Engineer: The target is a ClpX-type ZB domain-containing protein from an unclassified Mesorhizobium: MSQHDPSTCHVCRRHAIGVGLEPTRKGEPARYLCAQCLDILEHIAATKRFDTYELKALDGAVDAVGDYISSIDGKTELADYDEVEQRMLCKAAVQGFGDRLRHIIKTDVPF

The starting nanobody, numbered sequentially, is: QVQLQESGGGLVAAGGSLRLSCAASGNTSGIYLMGWYRQAPGKERELVASIFSNGRTNYADSVKGRFTISRDNAKNTVYLAMASLKPEDTAVYYCAAYSLRPDEYGGGFYVEKLYWGQGTQVTVSS

Structure prediction before any mutation:
Amino acid sequence: MSQHDPSTCHVCRRHAIGVGLEPTRKGEPARYLCAQCLDILEHIAATKRFDTYELKALDGAVDAVGDYISSIDGKTELADYDEVEQRMLCKAAVQGFGDRLRHIIKTDVPF
Amino acid sequence: QVQLQESGGGLVAAGGSLRLSCAASGNTSGIYLMGWYRQAPGKERELVASIFSNGRTNYADSVKGRFTISRDNAKNTVYLAMASLKPEDTAVYYCAAYSLRPDEYGGGFYVEKLYWGQGTQVTVSS
């Protein structure tokens, strides 16, 4: 189900634009990309293992979460977060991770 | 099979302008995305700008506001208007064309093949 979501970028999870990498297997959908990830298509296509880069990309999630917490006056007690704050914290983590992963792939993967 | 012919490169003083052209020929019916990459000596090739057949564009951060990509669908030609050129823009500029195939299962397209031109030198003197 999740890997058949043509609206979500395979790398950074932002909105995809309807163009992707060739399907891994016949009968499977393409691996769709956002505009920024499509710009580095050959780097992505040359990436043999994502897991090493995903570990490094956690720093992007950490940074984005820290930025969000600062924007709400340093509030760190999770029990005090309302629904909007909870969703914004999670959004920061997801977007920060994805943006960093794209950056790492662009800089560290030759093609 | 698609052939790409670049033109318009050359030597220009810093602050100057150039216009690159890339004409596509051959079986161009699936070429819905075209763009420009560049490679400076000792550096990796990087995307500069890209344009879809419907006119949607993307730019590298380093060229936003200075470079404009455009497309003449009737001539199967893309252009890169480069203004406010800097010495760091010095590179071989390559035209790229993306052959897209419909994705039967996802409703979009996937890149089947990426075609490259021979490159054109742009040199910006200080």

Analyst: All structures and binding effects here are computed, not measured.

Engineer: The binder's CDR3 residue Phe109 makes backbone-to-backbone hydrogen bonds with target Gly18 and Gly20. Does p.Phe109Pro improve complementarity?

Analyst: No, predicted binding worsens sharply, and no reliable pose emerges. Proline lacks an amide hydrogen and restricts the backbone, so it probably disrupts that pairing.

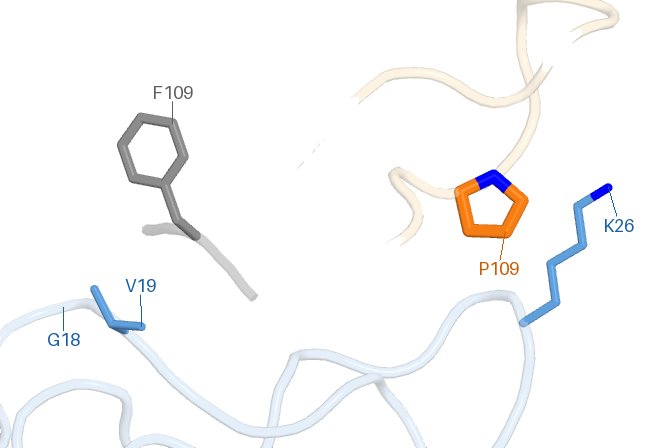
p.Phe109Pro overlaid on the earlier pose near target Gly18, Val19 and Lys26, with old side chains gray, new ones orange and target residues blue. These views use one predicted model apiece and draw its polar contacts as dashes; a bond that most other predictions lack is treated as absent in the text.

Engineer: What's the verdict on p.Phe109Tyr, at that same backbone pairing?

Analyst: Favourable: predicted binding improves, making this the best design so far. Tyrosine keeps the ring and both backbone contacts, but the contacts don't explain the gain.

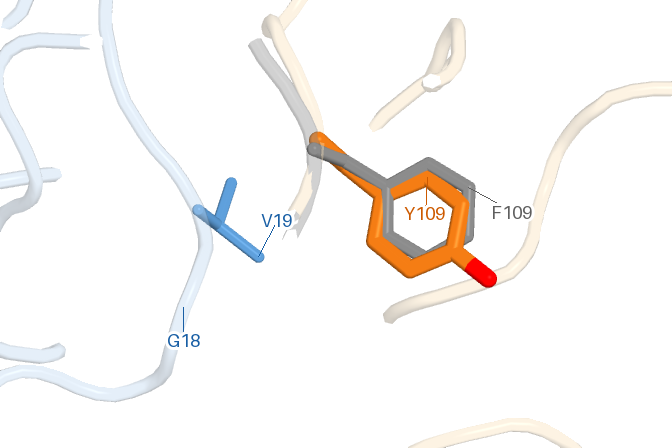
p.Phe109Tyr near target Gly18 and Val19.

Engineer: Comment on p.Phe52Arg, p.Gly106Ala, p.Gly108Asn and p.Tyr109Gly together. In CDR2, Phe52 rests against target Ile17 and Val19. Both glycine backbones hydrogen-bond to target Tyr32, and Tyr109 holds the pairing.

Analyst: They strongly disfavour predicted binding, leaving no dependable pose. A charge beside hydrophobic residues or a floppier backbone at 109 could be responsible, but neither is isolated.

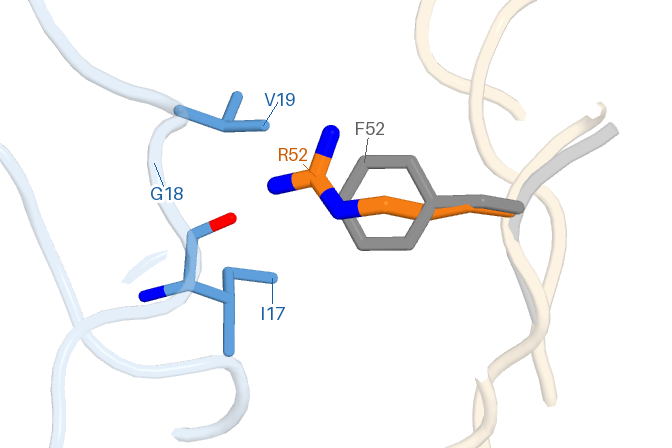
p.Phe52Arg overlaid on the earlier pose near target Ile17, Gly18 and Val19.

Engineer: In CDR3, Tyr105 lies against target Gly27. Does p.Tyr105Asp improve the fit?

Analyst: No, predicted binding is about unchanged, so Tyr105 stays. Aspartate makes no lasting contact, suggesting that the ring contributes little.

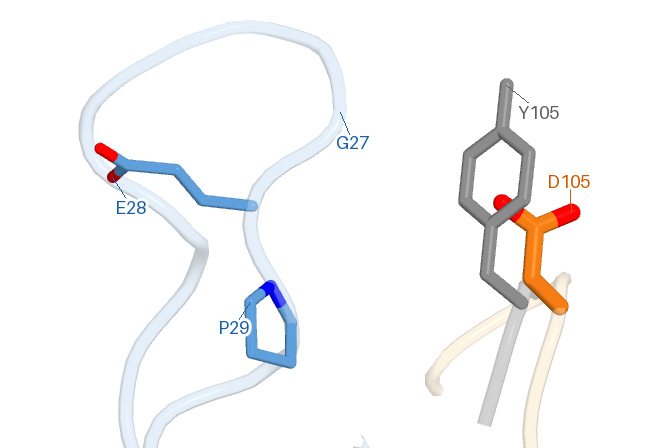
p.Tyr105Asp near target Gly27, Glu28 and Pro29.

Engineer: What's the verdict on p.Phe52His with p.Asp103Val? Phe52 covers target Ile17 and Val19. In CDR3, Asp103 touches target Pro29 and Ala30, hydrogen-bonding to Ala30's backbone and to Tyr32.

Analyst: Unfavourable, with weaker predicted binding. His52 has no stable contact and Val103 only grazes Tyr32. Binder Val111 gains contact with target Val19, but binder Arg56 and Gly108 lose their hydrogen bonds to Ile17 and Tyr32. Lost hydrophobic cover and lost polar bonds may both contribute.

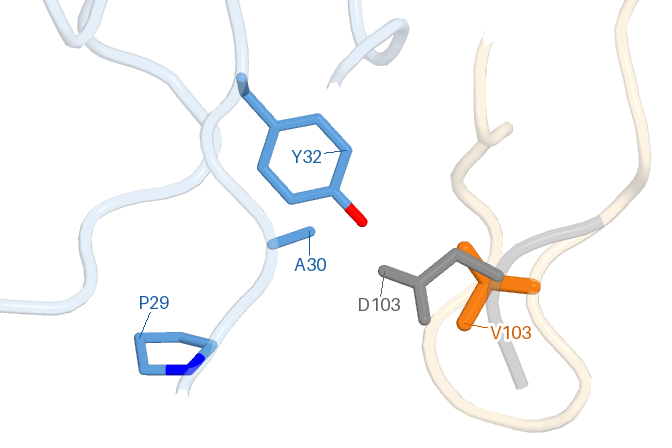
p.Asp103Val near target Pro29, Ala30 and Tyr32.

Engineer: Comment on p.Leu33Tyr, p.Arg101His, p.Tyr110Arg and p.Leu114Tyr. The binder's CDR1 Leu33 brushes target Ile17, Val19 and Leu38. In CDR3, Arg101 forms a salt bridge with target Glu22, Tyr110 contacts Leu21, Glu22 and Ala30, and Leu114 skims Leu38.

Analyst: They heavily disfavour predicted binding, and the pose becomes uncertain. Mostly neutral histidine is a poor salt-bridge partner and arginine replaces a packing ring, though the blame can't be apportioned.

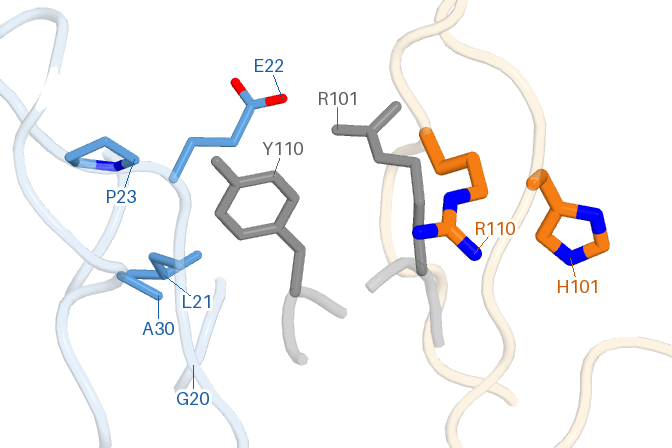
p.Tyr110Arg and p.Arg101His overlaid on the earlier pose near target Leu21, Glu22 and Ala30.

Engineer: Binder Gly106 offers a backbone hydrogen bond to target Tyr32. Does p.Gly106Leu improve complementarity?

Analyst: No, modelled binding is essentially unchanged, and the mutation isn't kept. Leucine leans on Tyr32 instead, apparently an even trade.

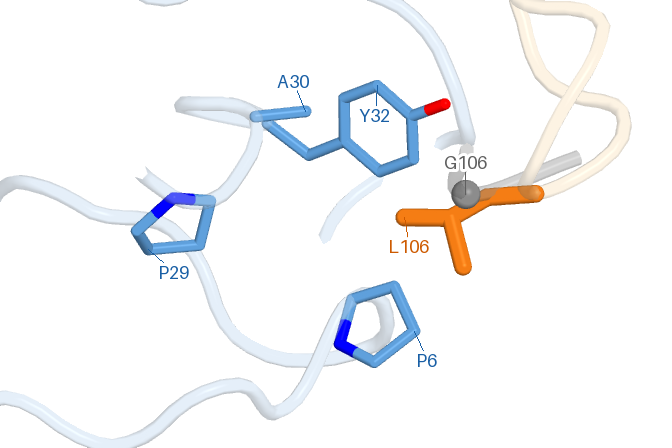
p.Gly106Leu near target Pro6, Pro29 and Tyr32.

Engineer: What's the verdict on p.Gly106Met with p.Tyr109Ser, changing that Tyr32 contact and the residue paired with target Gly18 and Gly20?

Analyst: Unfavourable, with far weaker predicted binding and no trustworthy pose. Since 106 tolerates leucine, Ser109 is the likelier cause. The ring may help hold the backbone in position.

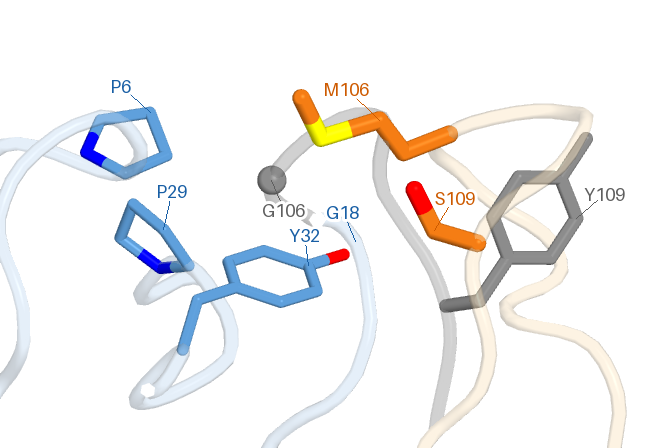
p.Tyr109Ser and p.Gly106Met near target Gly18, Pro29 and Tyr32.

Engineer: Comment on p.Leu100Phe with p.Tyr105Glu. These CDR3 residues touch target Val19 and Gly27, respectively.

Analyst: They disfavour predicted binding. Phe100 still meets Val19 and Glu105 spans target Gly27 to Pro29, but the pose shifts. In the framework, Tyr37 trades target Ala35 and Asp39 for Glu42 and Phe111, Arg45 also reaches Phe111, and Glu44 loses its hydrogen bond to target His103. As 105 tolerates aspartate, I suspect phenylalanine's bulk.

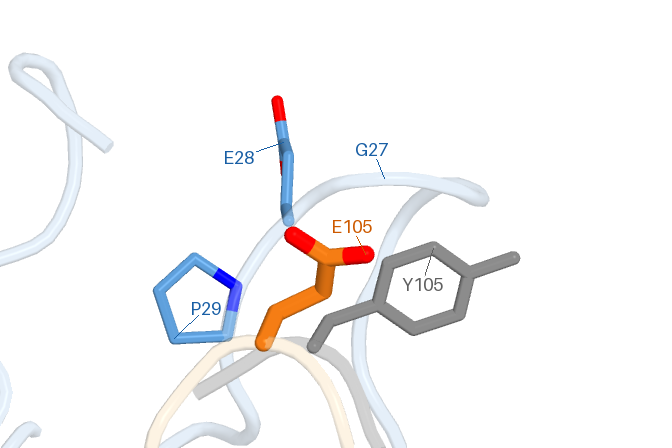
p.Tyr105Glu near target Gly27, Glu28 and Pro29.

Engineer: Do p.Arg101Asn, p.Tyr105Leu, p.Tyr109Gln and p.Tyr110His improve the fit? The old residues supply, in order, the bridge to target Glu22, the Gly27 contact, the backbone pairing, and packing against Leu21, Glu22 and Ala30.

Analyst: No, predicted binding worsens greatly, with no credible pose. Removing the charge and both central tyrosines probably strips away too much at once.

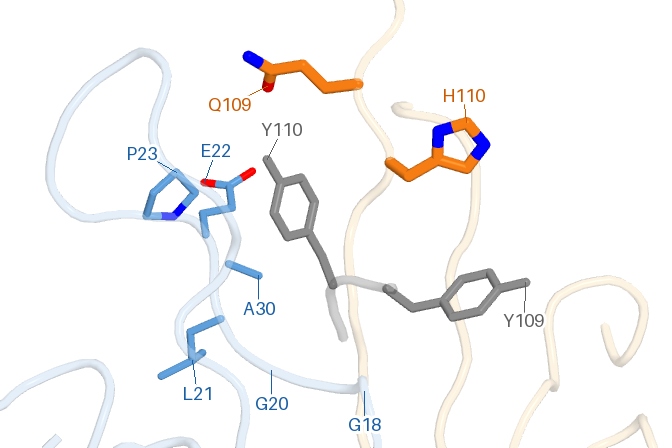
p.Tyr110His and p.Tyr109Gln overlaid on the earlier pose near target Gly18, Gly20 and Glu22.

Engineer: What's the verdict on p.Tyr105Gln alone, replacing the ring beside target Gly27?

Analyst: Neutral. Predicted binding barely moves, so Tyr105 remains. Glutamine, like aspartate, finds no steady partner, again suggesting a dispensable contact.

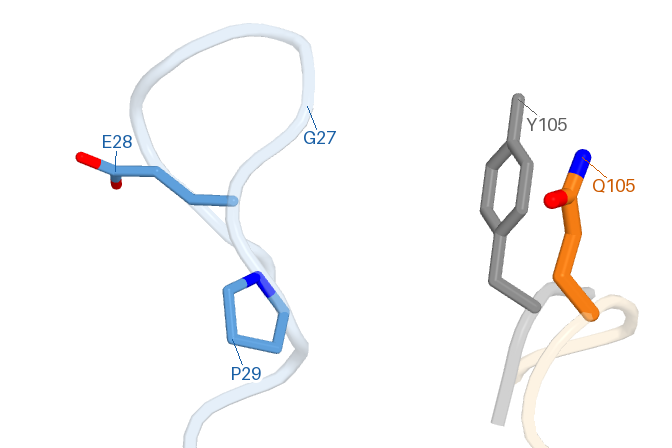
p.Tyr105Gln near target Gly27, Glu28 and Pro29.

Engineer: Comment on p.Tyr110Trp with p.Leu114Ser. Tyr110 sits against target Leu21, Glu22 and Ala30, while Leu114 hardly reaches Leu38.

Analyst: They favour predicted binding, and both enter the best design so far. Trp110 keeps those contacts and adds target Gly20, Pro23 and Tyr32. Ser114 hydrogen-bonds to target Glu42, although binder Gly108 loses its bond to Tyr32. The broader ring may cover the loop better, and a hydroxyl suits a carboxylate, but either mutation could drive the gain.

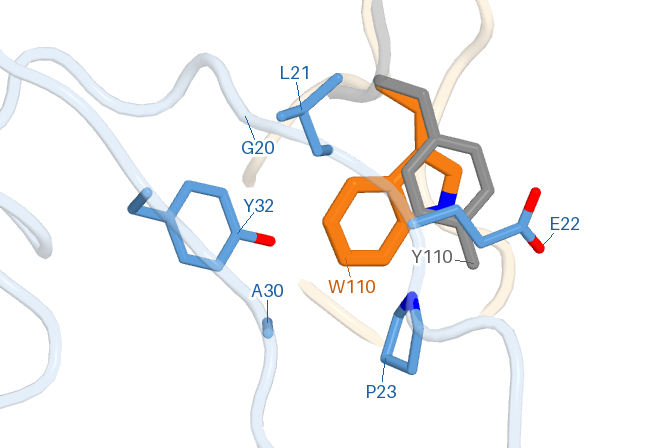
p.Tyr110Trp near target Gly20 to Pro23, Ala30 and Tyr32.

Engineer: Do p.Ser53Thr, p.Gly106Thr, p.Gly108Asn and p.Val111Ile improve complementarity? Ser53 in CDR2 and Gly106 now lack stable contacts, and Gly108 grazes target Gly18 and Tyr32. Val111 touches target Val19 and Leu41 and pairs with Gly20's backbone.

Analyst: Yes, predicted binding improves, and all four join the best design so far. Neither threonine engages the target steadily, but Asn108 settles against Gly18 and Tyr32. Ile111 keeps valine's contacts and adds packing with Gly20, Leu21 and Leu38. Its extra carbon plausibly fills hydrophobic space, though no mutation earns separate credit.

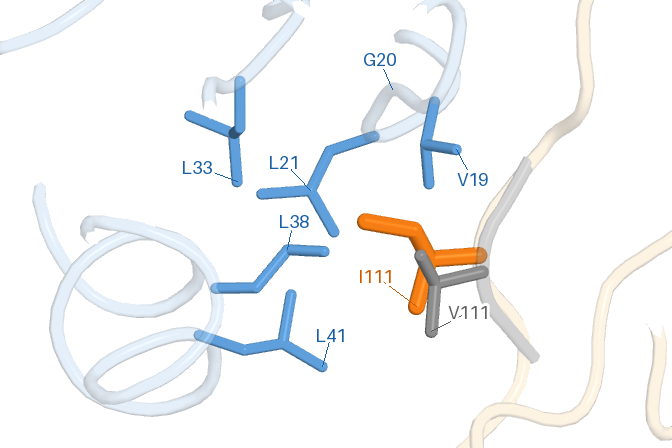
p.Val111Ile near target Val19, Leu21, Leu38 and Leu41.

Engineer: What's the verdict on p.Arg101Ser with p.Ser114Gly? Arg101 forms the salt bridge to target Glu22, and Ser114 hydrogen-bonds to Glu42.

Analyst: Unfavourable, with much weaker predicted binding. Both contacts vanish and the binder adopts a different pose. These polar links may help set its orientation.

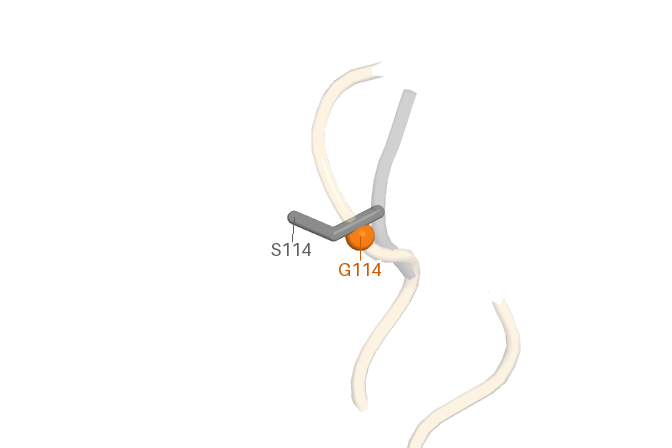
p.Ser114Gly, with the old binder overlaid on the new pose and no target residue close enough to draw.

Engineer: Comment on p.Arg56Ser, p.Tyr98Leu, p.Asn108His and p.Trp110Thr. In CDR2, Arg56 hydrogen-bonds to target Ile17's backbone. In CDR3, Tyr98 contacts target Leu38, Asn108 meets Gly18 and Tyr32, and Trp110 covers Gly20 to Pro23, Ala30 and Tyr32.

Analyst: They strongly disfavour predicted binding, and no convincing pose remains. Threonine is too small to match tryptophan's coverage, a plausible cause among four simultaneous changes.

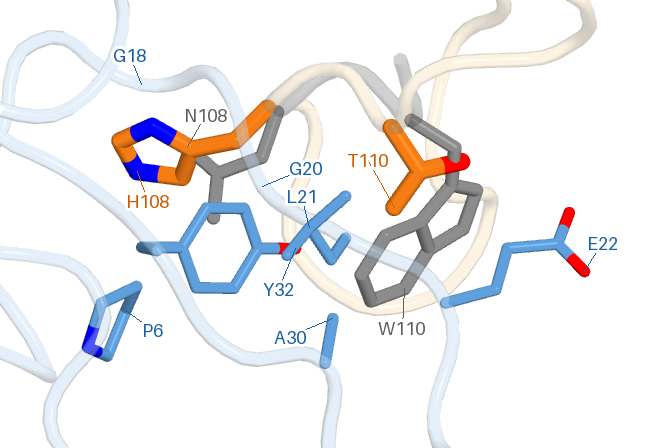
p.Trp110Thr and p.Asn108His near target Gly18, Leu21, Glu22 and Tyr32.

Engineer: Do p.Asn58Tyr, p.Tyr98Lys, p.Tyr109Ile and p.Ile111Leu improve the fit? In CDR2, Asn58 brushes target Ile17, while Tyr98 contacts Leu38. Tyr109 and Ile111 make the backbone pairing and touch Val19, with Ile111 also reaching Leu21, Leu38 and Leu41.

Analyst: No, predicted binding falls steeply, without a reliable pose. Lysine brings charge to a hydrophobic patch, 109 loses its ring and 111 changes its branching. Any of these might be responsible.

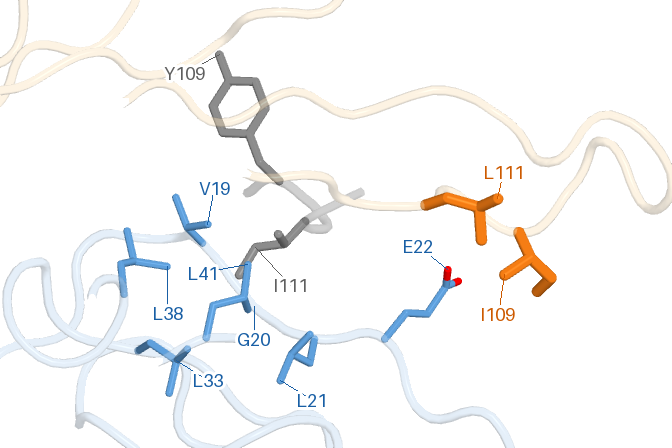
p.Ile111Leu and p.Tyr109Ile overlaid on the earlier pose near target Val19, Gly20, Leu38 and Leu41.

Engineer: Which design is best overall?

Analyst: The one carrying p.Ser53Thr, p.Gly106Thr, p.Gly108Asn, p.Phe109Tyr, p.Tyr110Trp, p.Val111Ile and p.Leu114Ser. It has a confidently modelled interface and is predicted to bind far better than the start: QVQLQESGGGLVAAGGSLRLSCAASGNTSGIYLMGWYRQAPGKERELVASIFTNGRTNYADSVKGRFTISRDNAKNTVYLAMASLKPEDTAVYYCAAYSLRPDEYTGNYWIEKSYWGQGTQVTVSS

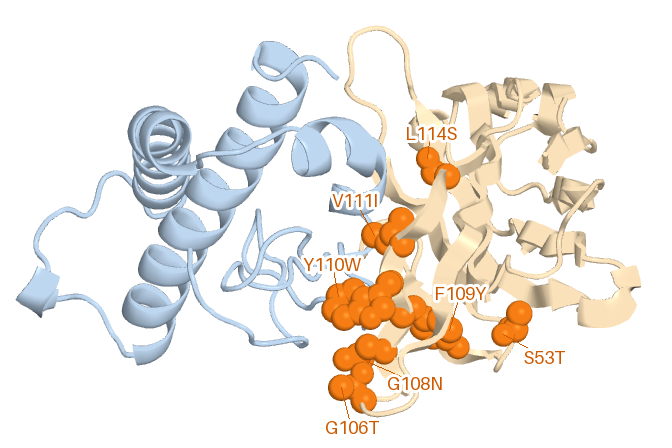
The final complex, with target pale blue, binder pale orange and side chains that differ from the start as orange spheres.

Engineer: What does this target want from a binder?

Analyst: The predictions favour a CDR3 that pairs its backbone with target Gly18 and Gly20, using tyrosine at 109, a broad ring such as tryptophan at 110 and a branched hydrophobe such as isoleucine at 111. Binder Phe52, Tyr98 and Leu100 complete the cover over target Ile17, Val19 and Leu38.

Around that core, they favour a positive charge at 101 for target Glu22, a small hydrogen-bond donor at 114 for Glu42, and Arg56 reaching Ile17's backbone. The framework contributes too, with Tyr37, Arg45, Leu47 and Trp116 meeting the target helix at Ala35, Gln36 and Asp39, and Glu44 bonding to His103.

Binder positions 105 and 106 look tolerant. The predictions argue against proline at 109 and, on evidence from combined mutations only, against losing the rings at 52, 109 or 110, removing the charge at 101, or enlarging Leu100.